The surface covered by this binder is a patchwork of helices and loops on a DUF222 domain-containing protein from Mycobacteriaceae. It offers nonpolar side chains, including proline, phenylalanine and tryptophan, alongside charged ones that can form salt bridges. The binder is a 72-residue miniprotein that lays two helices across it.

Target sequence: MKSSSELVAVNLTEREREFIKQALQQWAGSASGTPFPFQVLGLSTWEEFGELTLRLQRAVENAEPLTNLDWARVLFLTEITWASGLVGAGLDFAIVTGFSDTEAISLLRGLQRRRKIGGHERAKLLFPNGGRTTTAEEIENIDRWGEEIRRAQLGRQYPPGL

Starting binder sequence: SIVRQKEKLEEVIEILIGWSEEDLEEGQKALKESEDEEEREEAREVIEGSKIMIGGMEDTLEELERLKRRVR

The predicted pose of the binder on its target:
């Protein structure tokens, strides 16, 4: 894993860059009234959160390199603002940003799986305690992914053949 | 309304959890089926990261639920 202080350049397509810019822009716009619990990112105030989102938006717009932690934040906040754009304005994400839900899903899934920005290796940076003390223990135990309780609460089924 | 905003945010977070669970399943399948050690190591990274992401998003849902209770 690369150092958390190392700056990483990601070669975003024009479509990916515009998508991320539009999504991050919503935190100052249609998502600004959203009750997002920014404390899960380790931030203390809404002002700190606003400063973060603005900094990340500018960096992506200007094609600046970011730390691995900041790339994890970019992806996570882009994922969350997909709904926040809808909630803040009372409009569909497609209306506020011009990206259909189909395009947004395709772009998000592509971004999630890219090694230089994708979240799998970076999840530890974003959630250093594995989400919570109890949750961290569950996440690190592969045998426990099959537990039905968490899936039953979310309506998901245990995948066959795993 | 703030209640509706929370419900929409919860819906997206649940979708993101579902995507992470798909990735977890794909990683587990790759680990069981692949003989290439590089592919197996990538699968282990996907499995670990997906579980941590699910946990973090579930914590986000819990914080949203606490906010709903306070508003009530």
């Amino acid at each position: 894993m690369k150092s958390s202080s190392e700056l990483v350049a990601v070669n975003l397509t024009e479509r990916e860059r515009e998508f991320i810019k539009q999504a991050l822009q919503q935190w100052a716009g249609s998502a600004s009234g959203t009750p997002f619990p920014f404390q899960v990112l380790g931030l203390s105030t809404w002002e700190e959160f606003g400063e973060l989102t603005l900094r990340l938006q500018r960096a992506v717009e200007n094609a600046e390199p970011l730390t691995n932690l900041d790339w994890a934040r970019v992806l996570f906040l882009t994922e969350i603002t997909w709904a926040s754009g809808l909630v803040g304005a009372g409009l569909d994400f497609a209306i506020v940003t011009g990206f259909s839900d189909t395009e947004a899903i395709s772009l998000l899934r592509g971004l999630q799986r890219r090694r230089k920005i994708g979240g799998h290796e970076r999840a530890k940076l974003l959630f250093p305690n594995g989400g919570r003390t109890t949750t961290a223990e569950e996440i690190e135990n592969i045998d426990r992914w099959g537990e039905e309780i968490r899936r039953a609460q979310l309506g998901r089924q245990y995948p066959p053949g795993l | 309304s703030i209640v509706r905003q929370k419900e929409k945010l919860e819906e997206v977070i649940e979708i993101l959890i579902g995507w992470s669970e798909e990735d977890l399943e794909e990683g587990q399948k790759a680990l069981k089926e692949s003989e290439d050690e590089e592919e197996r190591e990538e699968a282990r990274e996907v499995i670990e990261g997906s579980k941590i992401m699910i946990g973090g998003m579930e914590d986000t849902l819990e914080e949203l639920e606490r906010l709903k209770r306070r508003v009530r």

In the starting design, the binder's first helix ran from the target's P35 loop past W82 and A83 to R109. Its second helix met the target around A123, F127, R132 and P37. Each variant below made one mutation in the running best and was compared with it. All structures and outcomes here are computed, so measurements in the lab could tell a different story.

## Variant 1: K6I

K6I, early in the binder's first helix, was predicted to boost binding greatly. Lysine and isoleucine both rested against target P35, but a branched hydrocarbon probably suits the nonpolar proline ring better than a flexible, charged chain. Contacts also appeared elsewhere, with binder I2, E63 and R66 meeting target I149, I142 and I139, respectively. This variant became the running best.

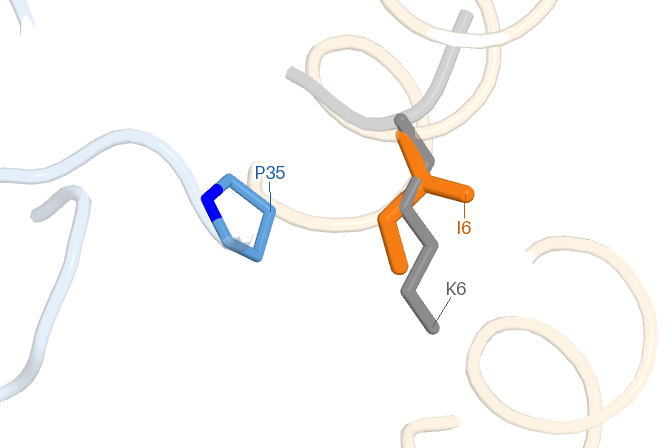
K6I beside target P35, with the old binder overlaid on the new pose, the old side chain in gray, the new one in orange and the target in blue. In every panel, a dashed line is a polar contact in that particular model; the text counts only contacts that most of the models share.

## Variant 2: V12M

Farther along the first helix, V12M was predicted to destabilize the complex. Valine had nestled against target I80, A83 and S84, whereas methionine kept only A83. Binder L67 and V71 also lost touch with target I142 and G146. The longer side chain may have had too little room, nudging the binder out of place. Valine stayed.

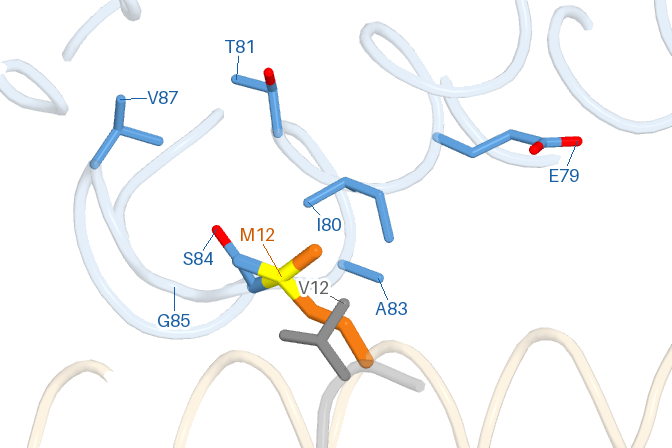
V12M with nearby target residues, including I80, A83 and S84.

## Variant 3: Q5N

The Q5N variant was predicted to bind more weakly and was set aside. Glutamine at this first-helix position had reached target P35. Asparagine carries the same amide on a chain one carbon shorter, and it only grazed target G33 and T34, while binder L67 came away from target I142. The loss of reach is a plausible cause.

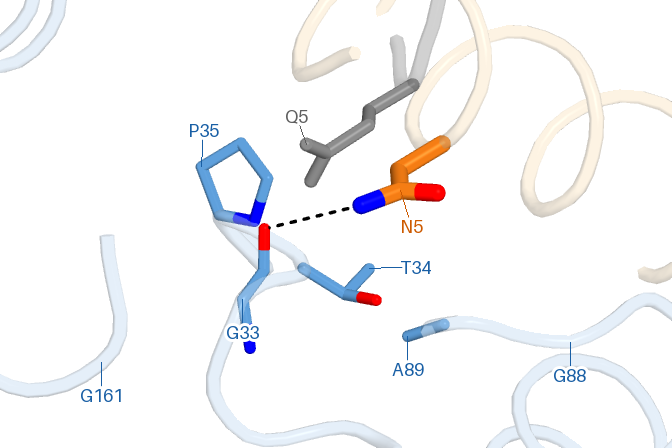
Q5N next to target loop residues G33, T34 and P35.

## Variant 4: I6V

Trimming binder position 6 with I6V was expected to hurt. Valine still lay against target P35, but binder I2 lost its own contact with that proline, and binder L67 lost target I142. Isoleucine's extra carbon may help seat this end of the binder, which would make size important here as well as nonpolar character. The running best kept I6.

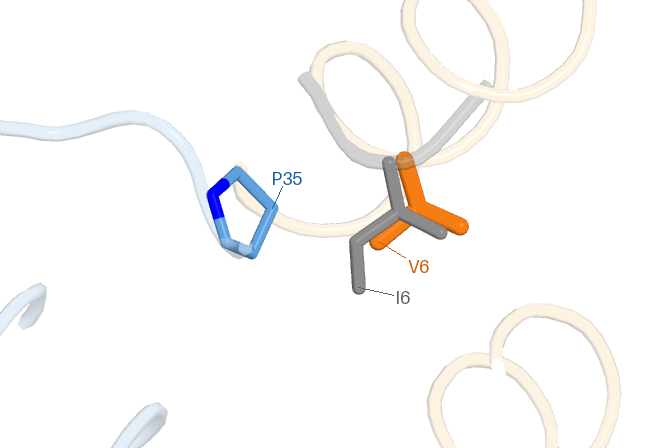
I6V alongside target P35.

## Variant 5: I2Y

I2Y, near the binder's N-terminus, was predicted to diminish binding and was not carried forward. Tyrosine retained isoleucine's contacts with target P35, I149 and Q153 and extended to P159. Those contacts do not explain the decline, but they show that touching more of the target need not improve a design.

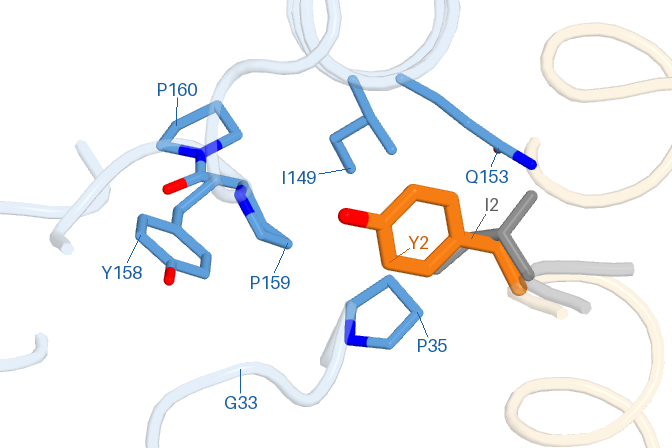
I2Y among target residues including P35, I149, Q153 and P159.

## Variant 6: W19M

W19M, in the first helix, was predicted to stabilize the complex. Tryptophan had spanned target W82, L108, R109 and Q112, while methionine touched only W82 and R109. In exchange, binder I15 gained target A83, and the backbone of binder V71 formed a hydrogen bond to target Q153. A slimmer, flexible side chain may have let the rest of the binder settle more comfortably. M19 joined I6 in the running best.

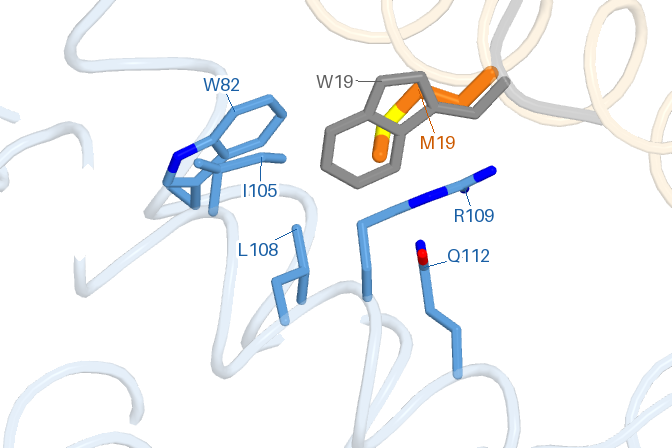
W19M with target W82, I105, L108, R109 and Q112.

## Variant 7: V46I

In the second helix, V46I left predicted binding essentially unchanged. Neither valine nor isoleucine made lasting contact with the target, so the added carbon presumably had nothing to grip. The running best retained valine.

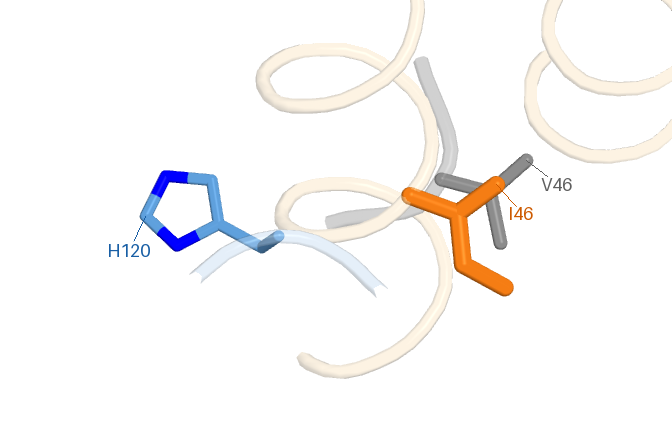
V46I shown with target H120.

## Variant 8: L9W

L9W was expected neither to help nor to hurt. Leucine on the first helix had touched target T34 and P35. Tryptophan added target W27, F36, I80 and L91, plus a hydrogen bond to the P35 backbone. Elsewhere, binder K8 and D59 gained contacts, but binder L16 lost target W82 and binder V71 lost its hydrogen bond to target Q153. Gains and losses may have cancelled, and leucine stayed.

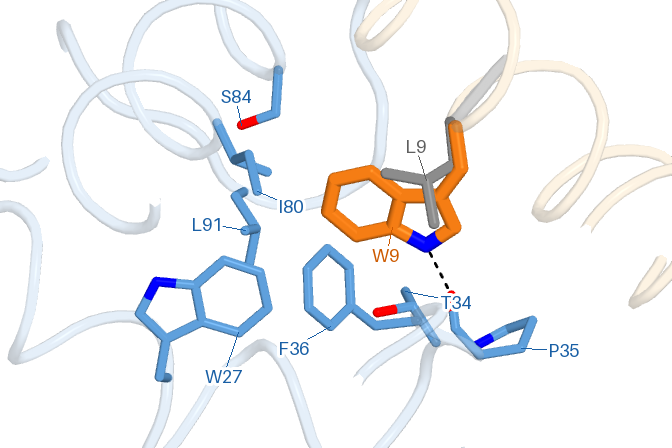
L9W amid target residues including W27, P35, F36, I80 and L91.

## Variant 9: L9Y

Another aromatic at the same position, L9Y, made no appreciable difference to predicted binding. Tyrosine kept leucine's partners, reached target W27, F36 and I80, and hydrogen-bonded to T34. The bond between binder V71 and target Q153 again disappeared. This site apparently had room for a large ring without rewarding one, so L9 remained.

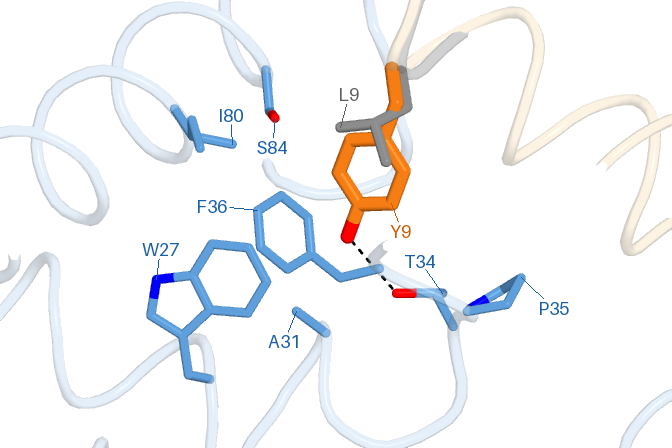
L9Y with target residues including W27, T34, P35, F36 and I80.

## Variant 10: R66A

With R66A, late in the second helix, the binder was predicted to hold on about as tightly as before. Arginine had leaned on target I139 and I142 and formed a salt bridge with D143. Alanine merely brushed I142, and binder V71 lost its hydrogen bond. The salt bridge may have been worth little, as often happens when water competes for both charges. The mutation was not kept.

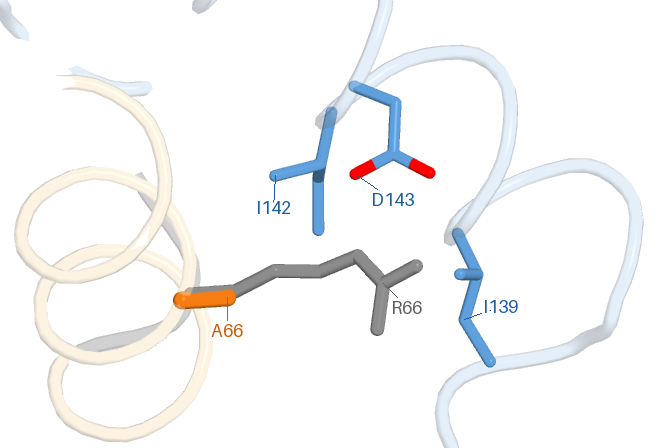
R66A opposite target I139, I142 and D143.

## Variant 11: L16P

L16P was predicted to destabilize the complex severely and was rejected. Leucine had sat in the middle of the first helix, against target E79, I80, W82 and A83. The proline variant could not be placed reliably on the target, so its contacts are unknown. Proline lacks the backbone NH needed for helical hydrogen bonding, and it probably distorted the helix as well as removing a well-placed nonpolar side chain.

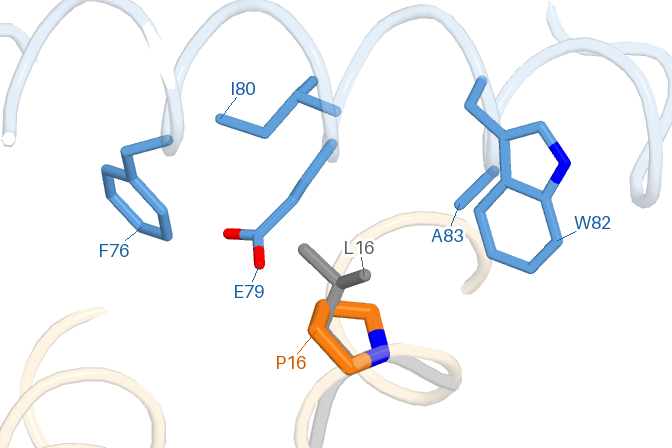
L16P overlaid on the earlier design's pose, with target F76, E79, I80, W82 and A83.

## Variant 12: I52G

Removing a second-helix side chain with I52G had little effect on predicted binding. Isoleucine had covered target A123, K124, F127 and G130, while glycine only skimmed A123 and F127. Binder V71 also lost its bond to target Q153. The contacts do not explain this tolerance, especially since glycine tends to weaken helices. I52 was retained.

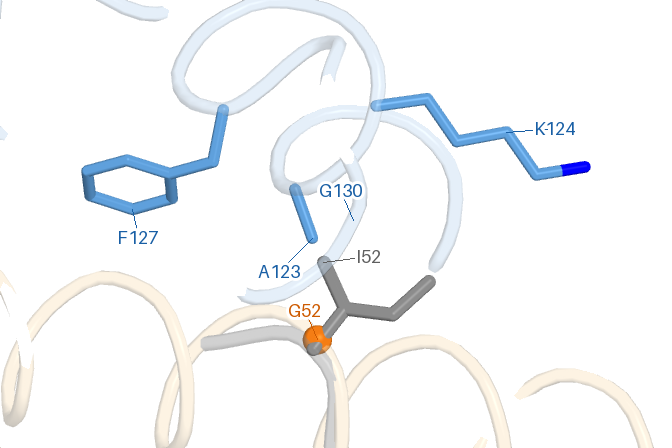
I52G near target A123, K124, F127 and G130.

## Variant 13: E48L

E48L, also in the second helix, left the predicted stability of the complex much as it was. Glutamate's salt bridge to target K124 gave way to a glancing contact from leucine. Binder L16 lost target W82, and binder V71 lost its hydrogen bond. The charge pair seemed dispensable, but with nothing gained, E48 stayed.

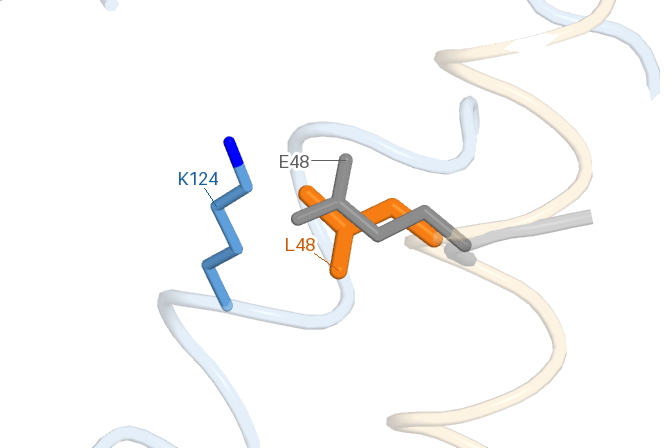
E48L beside target K124.

## Variant 14: V12K

V12K was predicted to diminish binding sharply. Where valine had touched target I80, A83 and S84, lysine lay against W82 and A83, hydrogen-bonded to the W82 backbone and formed a salt bridge with D101. Binder L9 and I13 gained contacts, but binder Q5 lost target P35, and binder K8 lost target V87 and A89. Fitting a long, charged chain into a close space probably cost more than the new polar interactions returned. The running best was unchanged.

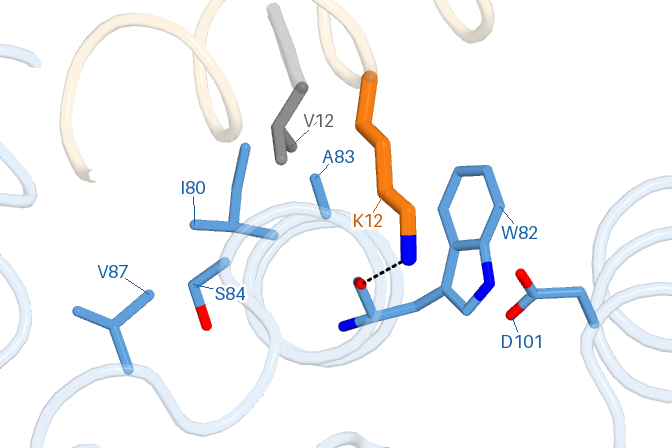
V12K with target I80, W82, A83, S84, V87 and D101.

## Variant 15: V12A

The V12A variant was predicted to bind more tightly. Alanine kept target A83 and S84 and gave up I80, which neighboring binder I13 picked up. Binder Q5 gained target T34, although binder K8 and E11 lost contacts around target V87 and A89. Together with the methionine and lysine results, this suggests that a small side chain lets the first helix sit more snugly. A12 was carried forward with I6 and M19.

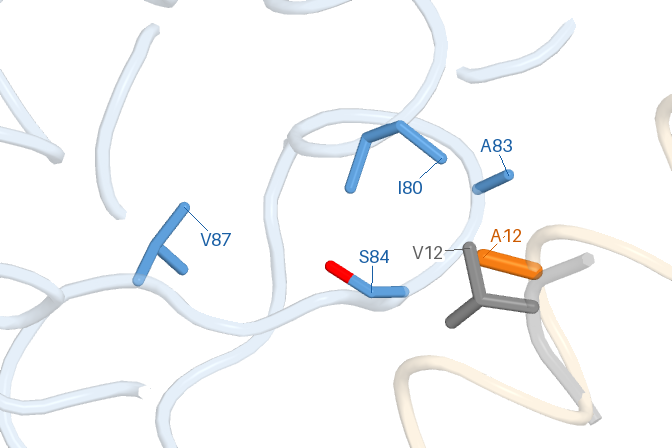
V12A facing target I80, A83, S84 and V87.

## Variant 16: D59K

Reversing a second-helix charge with D59K was predicted to be roughly neutral. Aspartate had rested against target R132 and hydrogen-bonded to the backbone of R132 and T133. Lysine instead ran along target G131, T133 and T134 and formed a salt bridge with E138. One set of interactions seems to have stood in for the other, and D59 remained.

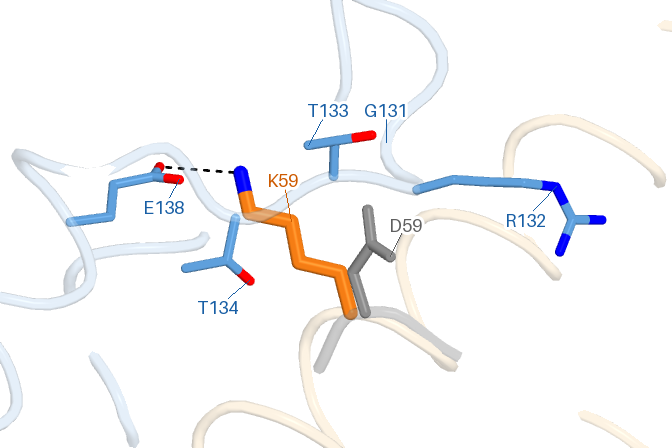
D59K beside target G131, R132, T133, T134 and E138.

## Variant 17: E48Y

E48Y brought no clear change in predicted binding. In the running best, glutamate now touched target H120, whereas tyrosine lay against K124. Small rearrangements followed, including a new salt bridge from binder E22 to target R109 and a lost contact between binder L16 and target I80. As with leucine, position 48 appeared undemanding. Tyrosine was not adopted.

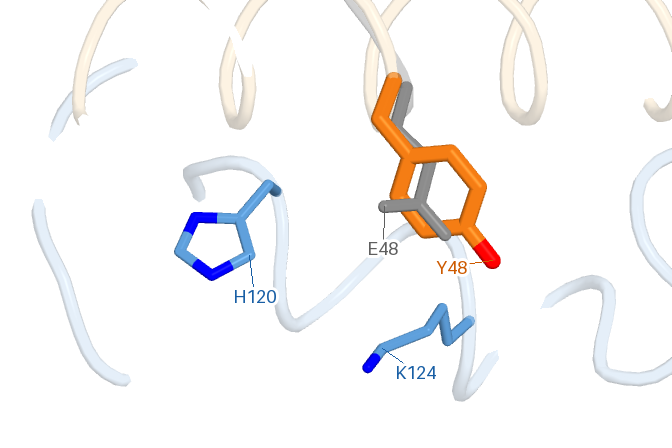
E48Y with target H120 and K124.

## Variant 18: K8M

K8M, in the first helix, was expected to leave binding much the same. Lysine had only grazed target S84, while methionine settled against G85 and L86, and binder M19 gained target L108. The added contacts brought no evident advantage, so K8 stayed.

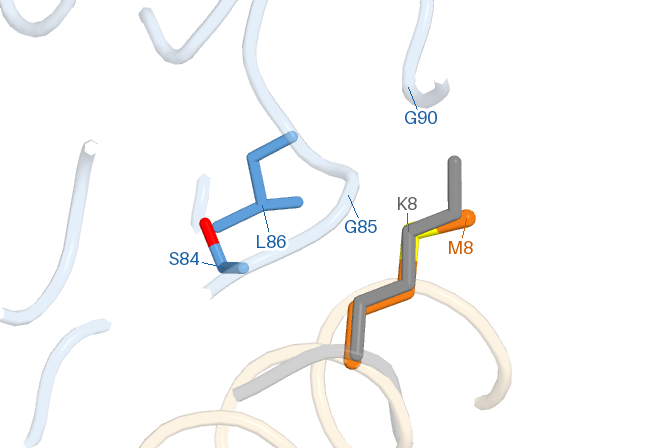
K8M near target S84, G85, L86 and G90.

## The final design

The best design overall combined K6I, V12A and W19M, all in the first helix. It was predicted to bind far more tightly than the start, and its interface was modelled with confidence.

Final binder sequence: SIVRQIEKLEEAIEILIGMSEEDLEEGQKALKESEDEEEREEAREVIEGSKIMIGGMEDTLEELERLKRRVR

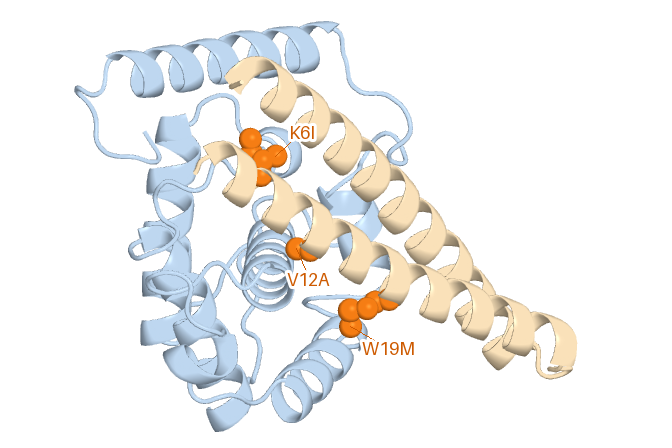
The whole final complex, with the target in pale blue, the binder in pale orange and the side chains changed by K6I, V12A and W19M as orange spheres.

## What this target wants

The predictions favor an unbroken first helix with a largely nonpolar face, sized to fit each site. Near target P35, they favor isoleucine over lysine or valine at binder position 6, glutamine over asparagine at 5, and isoleucine over tyrosine at 2. Against the target helix from E79 to S84, they favor a small alanine at binder position 12, with leucine a turn away at 16. At binder position 19, beside target R109, flexible methionine is preferred to bulky tryptophan.

The second helix completes the modelled interface, with binder M53 against target L126 and F127, M57 against F76, and L67 against P35, I142 and W145, though these positions were never varied. Mutations at binder positions 8, 9, 46, 48, 52, 59 and 66 made little predicted difference individually, even when they removed a salt bridge or added contacts.

The predictions argue most strongly against proline at binder position 16 and a long side chain at 12, especially a charged one. They favor a side chain that fits its site over one that simply touches more of the target.